The target, a HEPN domain-containing protein: MVNNNLREGLRWVDQAEADLKTAKDCLKDGNFYASAFFSQQCAEKALKAFLFFKGFRALITHSVLELLEKSSELEAVFNKFIDCGKELDRHYIGSRYPNFYPSGAPYQYYTREVAEKCINCAELILIESKKLMKG

The starting binder, a 120-residue nanobody: QVQLQESGGGLVQAGGSLRLSCAASGSSLDDLVMDWDRQAPGKQRELVATILTVGSASYADSVKGRFTISRDNAKNTVYLQMNSLKPEDTAVYYCNAFSVYKSVEDAEYWGQGTQVTVSS

This is the structural model for those sequences.
């Protein structure tokens, strides 16, 4: 019998994977702020996928850190990604809104190194979420 | 389907070096997260090194500074350069791949392993 929680979780994995591909394309094009943003989007959706698989509903937060804290209550392995959550949450706002910075535009504050770090964070969280959705 | 073939294991004196290879087929390294794991007799399998799809590497504390994971995308092959080998590194070394974009039930693949023996 196919698990309805698994079916819902897999819809969110599908979009998380698309966001990760977008983040990597942005990295290749030198759009580092967008790469960081879509890395955050990937991680957020990956953790929501895991929580939907576990039977949670009404996951309205955008915070990767909050989602990691909730996920770690179910699977302690997610504790190793807490620093990833802090990093990625910074970019949910900071990649898009000039008032986050004392001057200039957000894209000016992003480098290849930051974007790669964000992709690594998102990829690891996505992989762990998927592994734990196998049963 | 992703298939993994390890090679490069063997017998080496303590302090020596070996390079392991893991040739992947059925998928590009751009879509695979690749691990080296090892299992000594009577021990649990342990993660040794990981290389992520953009090429970033990480290591277990026990091998950090001595082992280097790398890849050659043209050959679709991942390497583990093992320097300053110790008898404690004696194990069967396994290549593992996780296909980032495949369905959860078909995402993980293992090689058959290659024996590394480090003699005193």
């Amino acid at each position: 019998m196919v698990n309805n929680n698994l079916r819902e979780g897999l819809r969110w994995v599908d979009q998380a994977e698309a966001d990760l591909k977008t983040a990597k394309d942005c990295l290749k094009d030198g759009n580092f702020y967008a790469s960081a943003f879509f890395s955050q989007q990937c991680a957020e959706k990956a953790l929501k996928a895991f929580l939907f698989f576990k039977g949670f509903r009404a996951l309205i937060t955008h915070s990767v850190l909050e989602l990691l804290e909730k996920s770690s209550e179910l699977e302690a392995v997610f504790n190793k990604f807490i620093d990833c959550g802090k990093e990625l949450d910074r970019h949910y706002i900071g990649s898009r809104y000039p008032n986050f910075y004392p001057s200039g535009a957000p894209y000016q504050y992003y480098t290849r190194e930051v974007a790669e770090k964000c992709i690594n964070c998102a990829e690891l969280i996505l992989i762990e979420s998927k592994k734990l959705m196998k049963g | 389907q992703v298939q993994l073939q390890e090679s490069g294991g063997g017998l080496v004196q303590a302090g020596g070096s070996l390079r392991l290879s893991c040739a992947a087929s059925g998928s590009s390294l751009d879509d695979l997260v690749m691990d080296w794991d090892r299992q000594a007799p009577g021990k649990q399998r342990e993660l040794v090194a990981t290389i992520l799809t953009v090429g970033s590497a990480s290591y277990a504390d026990s091998v950090k500074g001595r082992f280097t994971i790398s890849r050659d995308n043209a050959k679709n092959t991942v390497y583990l350069q093992m320097n300053s080998l110790k008898p404690e590194d004696t194990a069967v070394y396994y290549c593992n791949a996780f296909s980032v974009y495949k369905s959860v039930e078909d995402a993980e693949y293992w090689g058959q392993g290659t024996q590394v023996t480090v003699s005193s």

The site is helical, mixing charged target residues such as Lys24, Glu123 and Lys130 with nonpolar ones such as Leu124 and Ile127. All three binding loops of the nanobody (CDR1 to CDR3) reach it. Numbering is sequential along each chain and follows no antibody scheme, and every replacement is in the binder. All structures and outcomes come from comparing computed predictions, and none is measured.

In round 1, the predicted interface for p.Thr53Ile with p.Tyr101Phe is far worse than that of the starting design, which remains the lead. Originally, Thr53 in CDR2 hydrogen-bonds to target Lys24 and Glu123, while Tyr101 in CDR3 bonds to Lys24 and rests against target Glu17 and Lys21. Both replacements remove a hydroxyl, a plausible cost, but the variant cannot be placed reliably and their effects cannot be separated.

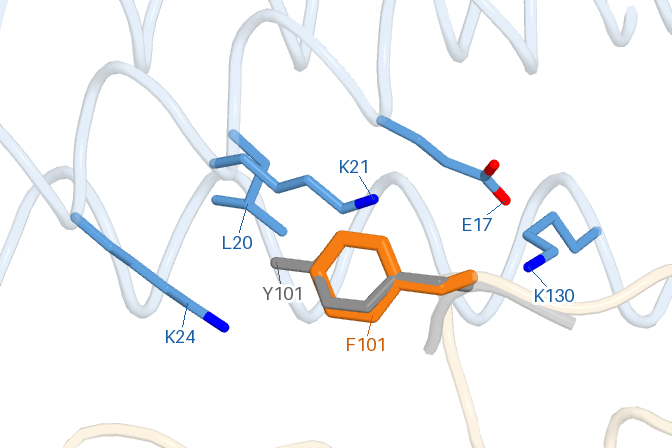
The p.Tyr101Phe replacement is overlaid on the earlier pose, with the old side chain gray, the new one orange and target residues, including Glu17, Lys21 and Lys24, blue. Only one of the repeated predictions is pictured each time, with dashes for its possible hydrogen bonds; the description keeps to bonds found in a majority of the models.

In round 2, p.Ser99His with p.Lys102Arg produces tighter predicted binding, and both are carried forward. In CDR3, position 99 still only grazes target Lys130, and position 102 keeps its backbone hydrogen bond to that lysine. These contacts do not explain the gain.

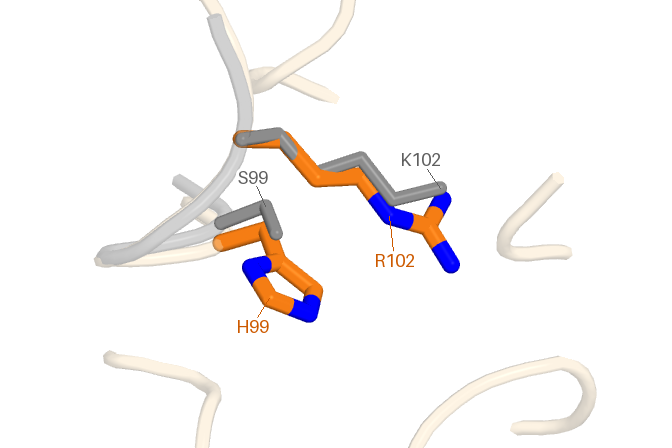
The p.Ser99His and p.Lys102Arg replacements have no target residue near enough to draw.

In round 3, p.Val54Leu is a predicted upgrade to binding and joins the current lead. In the preceding lead, this CDR2 valine lies against target Leu27, whereas leucine also reaches Glu116 and Ile119. The longer nonpolar side chain apparently outweighs two losses: binder Ser56's hydrogen bond to target Asn120 and binder Val104's contact with target Lys131.

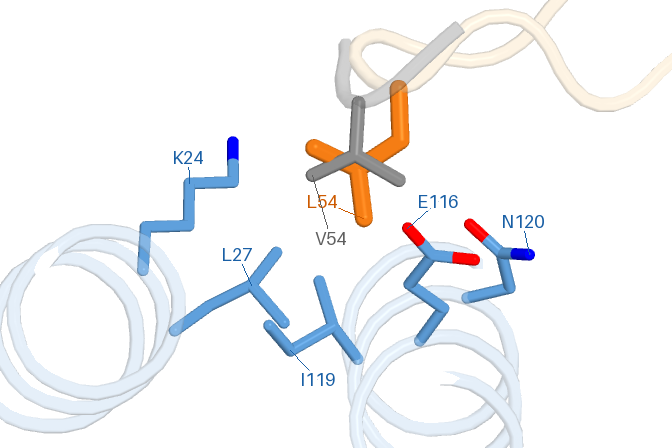
The p.Val54Leu replacement is shown with target Leu27, Glu116 and Ile119.

In round 4, the modelled interface for p.Val100Leu is about equal to that of the current lead, so valine stays. Leucine keeps this CDR3 position's contact with target Glu123 and its backbone bond to Lys130, adding Leu20 and Ile127. Binder Val33 loses its contact with Glu123, which may offset the extra packing.

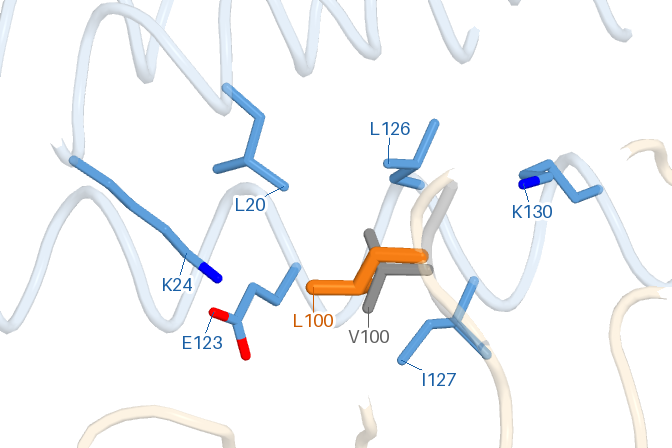
Target Leu20, Glu123, Ile127 and Lys130 appear around p.Val100Leu.

In round 5, p.Val33Ile with p.Leu52Phe produces much looser predicted binding, and neither is kept. In the lead, Val33 in CDR1 sits against target Glu123 and Ile127, and Leu52 in CDR2 against target Asn120 and Leu124. Larger side chains may crowd this helix, but the variant yields no dependable binding geometry to check.

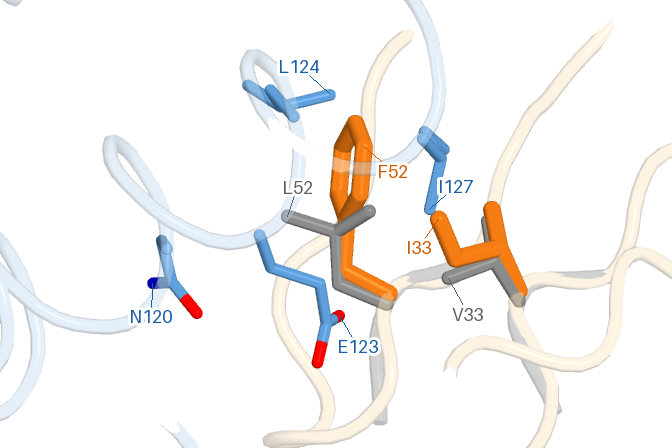
The p.Val33Ile and p.Leu52Phe replacements are overlaid on the earlier pose beside target Asn120, Glu123, Leu124 and Ile127.

In round 6, p.Leu52Met with p.Arg102Ser is an expected downgrade to binding and is dropped. Methionine keeps leucine's partners and adds target Glu123, serine keeps the backbone bond to target Lys130, and binder Ser56 regains its bond to Asn120. The contacts leave the decline unexplained.

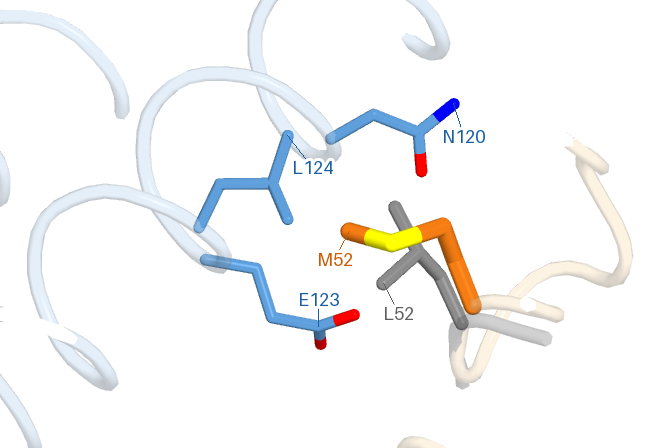
The p.Leu52Met replacement is shown with target Asn120, Glu123 and Leu124.

In round 7, the computed interface for p.Arg102Gln roughly matches that of the current lead, which retains arginine. The hydrogen bond to target Lys130 persists. Because it uses the binder's backbone, the positive side chain is probably dispensable.

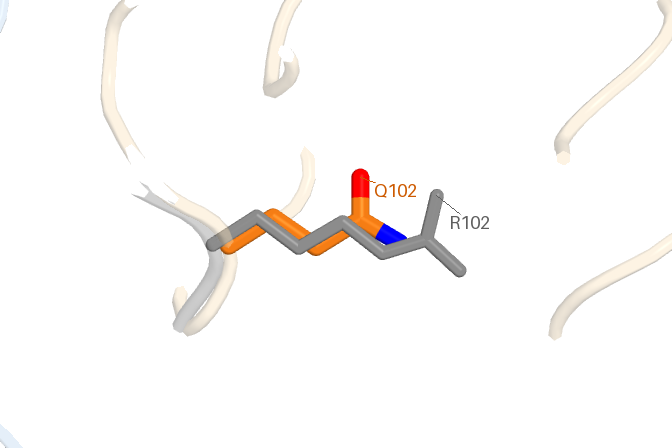
The p.Arg102Gln replacement has no target residue within drawing range.

In round 8, p.Thr53Ser with p.Tyr101Ile produces far looser modelled binding and is discarded. Serine preserves threonine's hydrogen bonds but, lacking its methyl group, stops packing against target Glu123. Isoleucine only brushes target Glu17 and Lys130, whereas the lead's tyrosine lies across Glu17, Leu20 and Lys21 and bonds to Lys24. Losing the ring may matter more, although neither replacement is isolated.

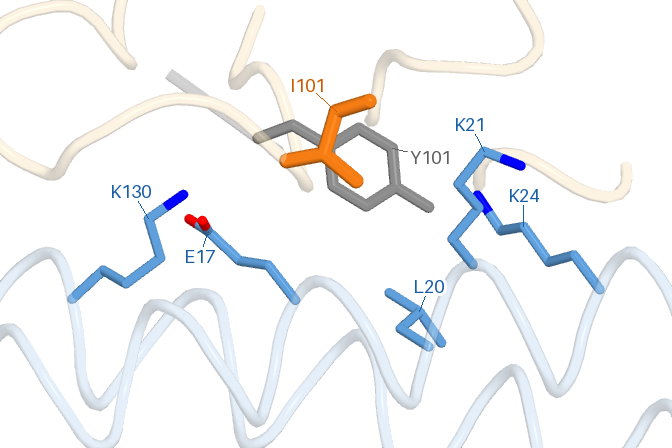
Target Glu17, Leu20, Lys21 and Lys24 appear around p.Tyr101Ile.

In round 9, p.Leu52Gly with p.Tyr101Asn is a large predicted downgrade, leaving the lead unchanged. Glycine has no side chain to cover target Asn120 and Leu124, asparagine makes no lasting contact, and binder Val100 loses its backbone bond to Lys130. A new salt bridge from binder Glu108 to target Lys131 and packing of binder Ser56 against Asn120 apparently cannot compensate.

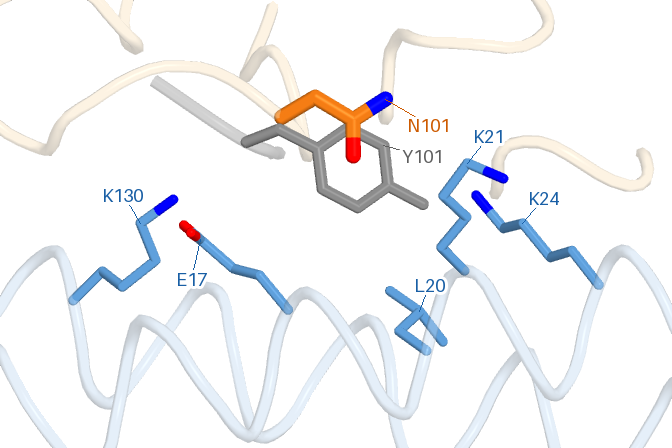
The p.Tyr101Asn replacement is shown with target Glu17, Leu20, Lys21 and Lys24.

In round 10, the predicted interface for p.Phe98Trp is about level with that of the current lead, so phenylalanine stays. The larger CDR3 ring keeps target Ile127, Lys130 and Lys131 and adds Lys134. Elsewhere in the binder, Asp35 gains a salt bridge to Lys131, His99 a backbone bond to Lys130, and Val100 a contact with target Leu20. More contacts therefore need not mean better predicted binding.

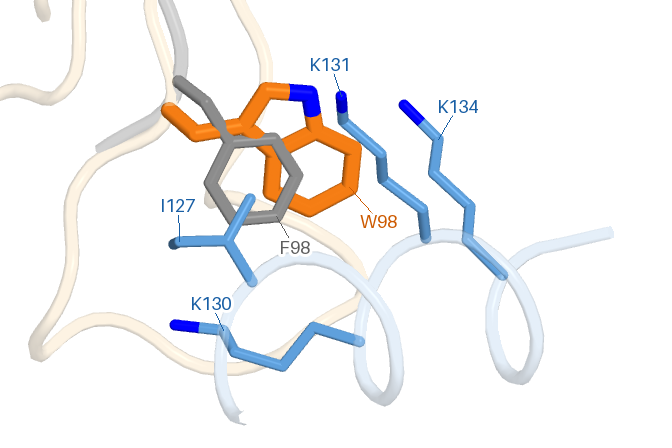
Target Ile127, Lys130, Lys131 and Lys134 appear around p.Phe98Trp.

In round 11, p.Asp30Asn produces roughly equivalent predicted binding and is not adopted. Either CDR1 residue merely skims target Lys24, suggesting that the negative charge contributes little.

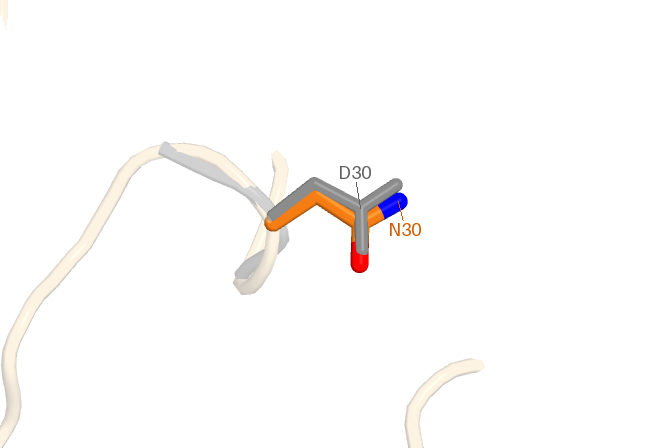
The p.Asp30Asn replacement has no target residue close enough to show.

In round 12, p.Leu54Ile with p.Phe98Arg is a modelled downgrade and is set aside. Isoleucine keeps leucine's partners and adds target Lys24 and Asn120, and binder Ser56 again bonds to Asn120. Arginine, however, hardly reaches target Ile127 and gives up the ring's packing against Lys130 and Lys131. A positive charge near these lysines is a plausible liability, though not tested alone.

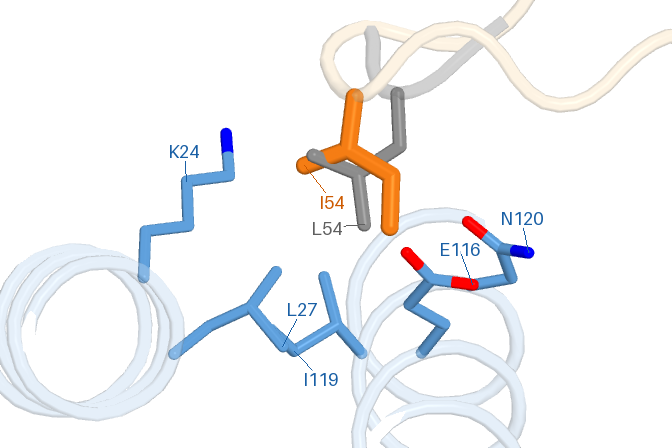
The p.Leu54Ile replacement is shown with target Lys24, Leu27, Glu116, Ile119 and Asn120.

In round 13, the computed interface for p.Tyr101Gln is worse than that of the current lead, so tyrosine stays. Glutamine bonds to the backbone of target Glu17 but loses tyrosine's packing and its bond to Lys24. Although binder Val100 gains target Leu20 and Ile127, a flexible polar side chain seems a poor substitute for the broad ring.

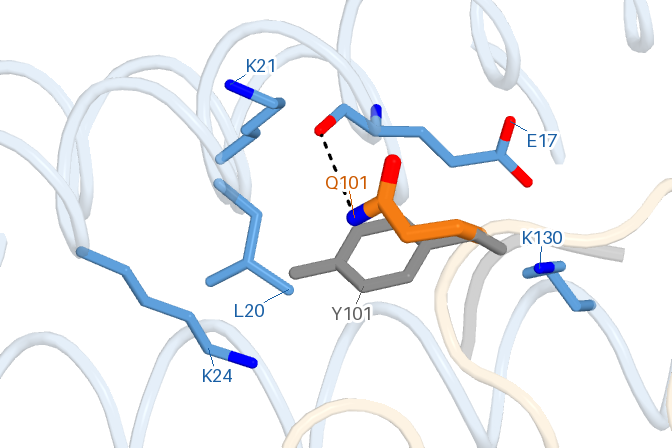
Target Glu17, Leu20, Lys21 and Lys24 appear around p.Tyr101Gln.

In round 14, p.Val100Leu with p.Ala107Phe produces tighter predicted binding, and both enter the lead. Leu100 again adds target Leu20 and Ile127. Where Ala107 in CDR3 has no stable contact, phenylalanine meets target Ile127, Lys130, Lys131 and Lys134, plausibly using the lysines' nonpolar stems. Binder Asp30 and His99 gain backbone bonds to target Lys24 and Lys130, respectively, while Tyr101 loses its bond to Lys24. Since p.Val100Leu alone is neutral, Phe107 probably supplies the gain, by itself or together with leucine.

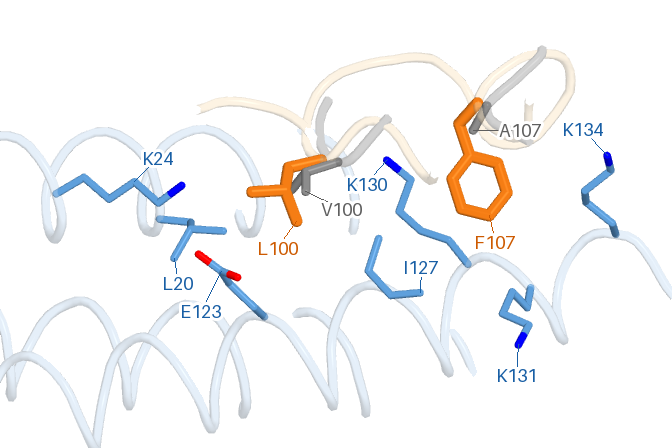
The p.Val100Leu and p.Ala107Phe replacements are shown with target Leu20, Ile127, Lys130, Lys131 and Lys134.

In round 15, p.Leu54Phe with p.Phe107Leu is a large expected downgrade to binding and is rejected. Phe54 trades target Glu116 for Lys24, Leu107 loses target Ile127 and Lys134, and binder His99 loses its backbone bond. Excess bulk at position 54, reduced coverage at 107, or both could be responsible.

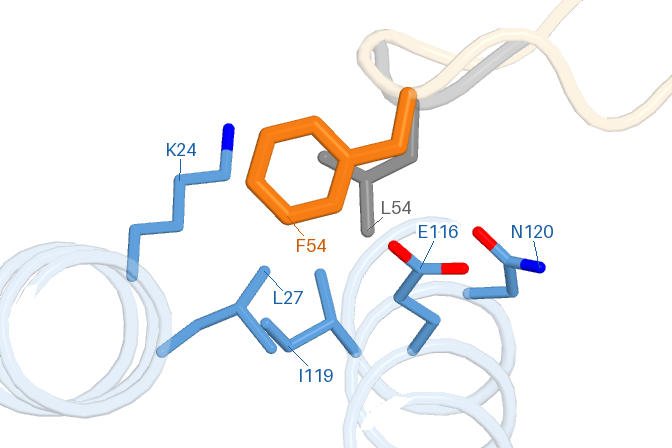
Target Lys24, Leu27, Glu116 and Ile119 appear around p.Leu54Phe.

In round 16, the predicted interface for p.Leu54Phe with p.Tyr101Asn is far worse than that of the current lead, which stands. Phe54 makes the same trade, Asn101 gives up the packing across target Glu17, Leu20 and Lys21, and binder Asp30 loses its backbone bond. The result again suggests a need for tyrosine's ring, but Phe54 may share the cost.

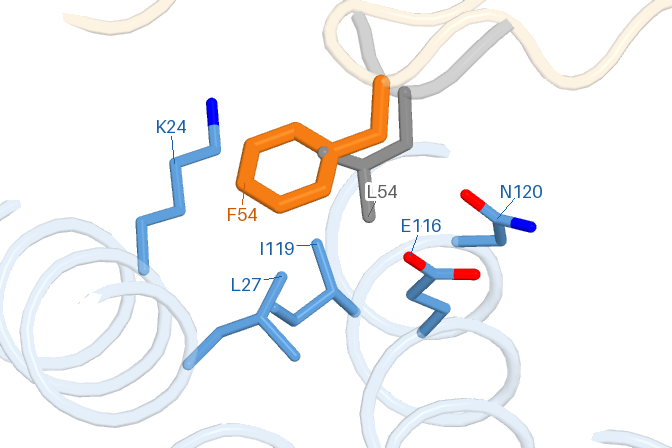
The p.Leu54Phe replacement is shown with target Lys24, Leu27, Glu116 and Ile119.

The best design comes from round 14 and carries p.Val54Leu, p.Ser99His, p.Val100Leu, p.Lys102Arg and p.Ala107Phe. Its interface is modelled with confidence and predicted to be far better than the starting one.

Its sequence is: QVQLQESGGGLVQAGGSLRLSCAASGSSLDDLVMDWDRQAPGKQRELVATILTLGSASYADSVKGRFTISRDNAKNTVYLQMNSLKPEDTAVYYCNAFHLYRSVEDFEYWGQGTQVTVSS

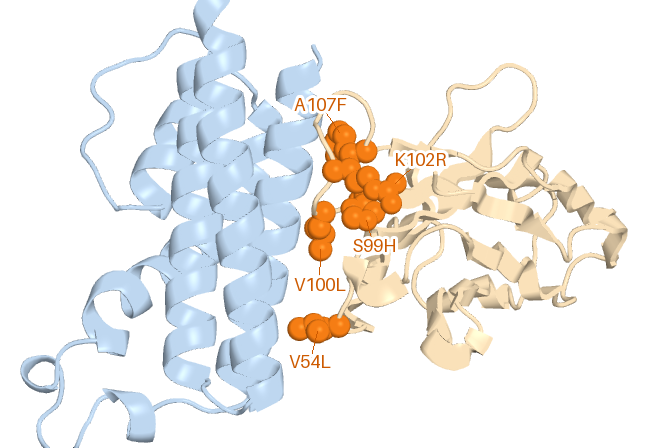
The whole final complex shows the target in pale blue, the binder in pale orange and the side chains that differ from the start as orange spheres.

Against this target, the predictions favor nonpolar packing supported by hydrogen bonds. On the binder, Val33, Leu52 and Leu54 provide medium-sized aliphatic side chains, with leucine preferred to valine at 54, and Thr53 bonds to target Lys24 and Glu123. In CDR3, they favor tyrosine at 101 across target Glu17, Leu20 and Lys21, an aliphatic residue at 100, and aromatic rings at 98 and 107 against target Ile127 and the neighboring lysines. The backbone at binder positions 99, 100 and 102 holds target Lys130.

The predictions disfavor trading Tyr101 for a smaller, nonaromatic residue. On the less certain evidence of paired replacements, they also argue against altering Thr53 or Leu52, enlarging Val33, placing phenylalanine at 54, and removing the ring at 98 or 107.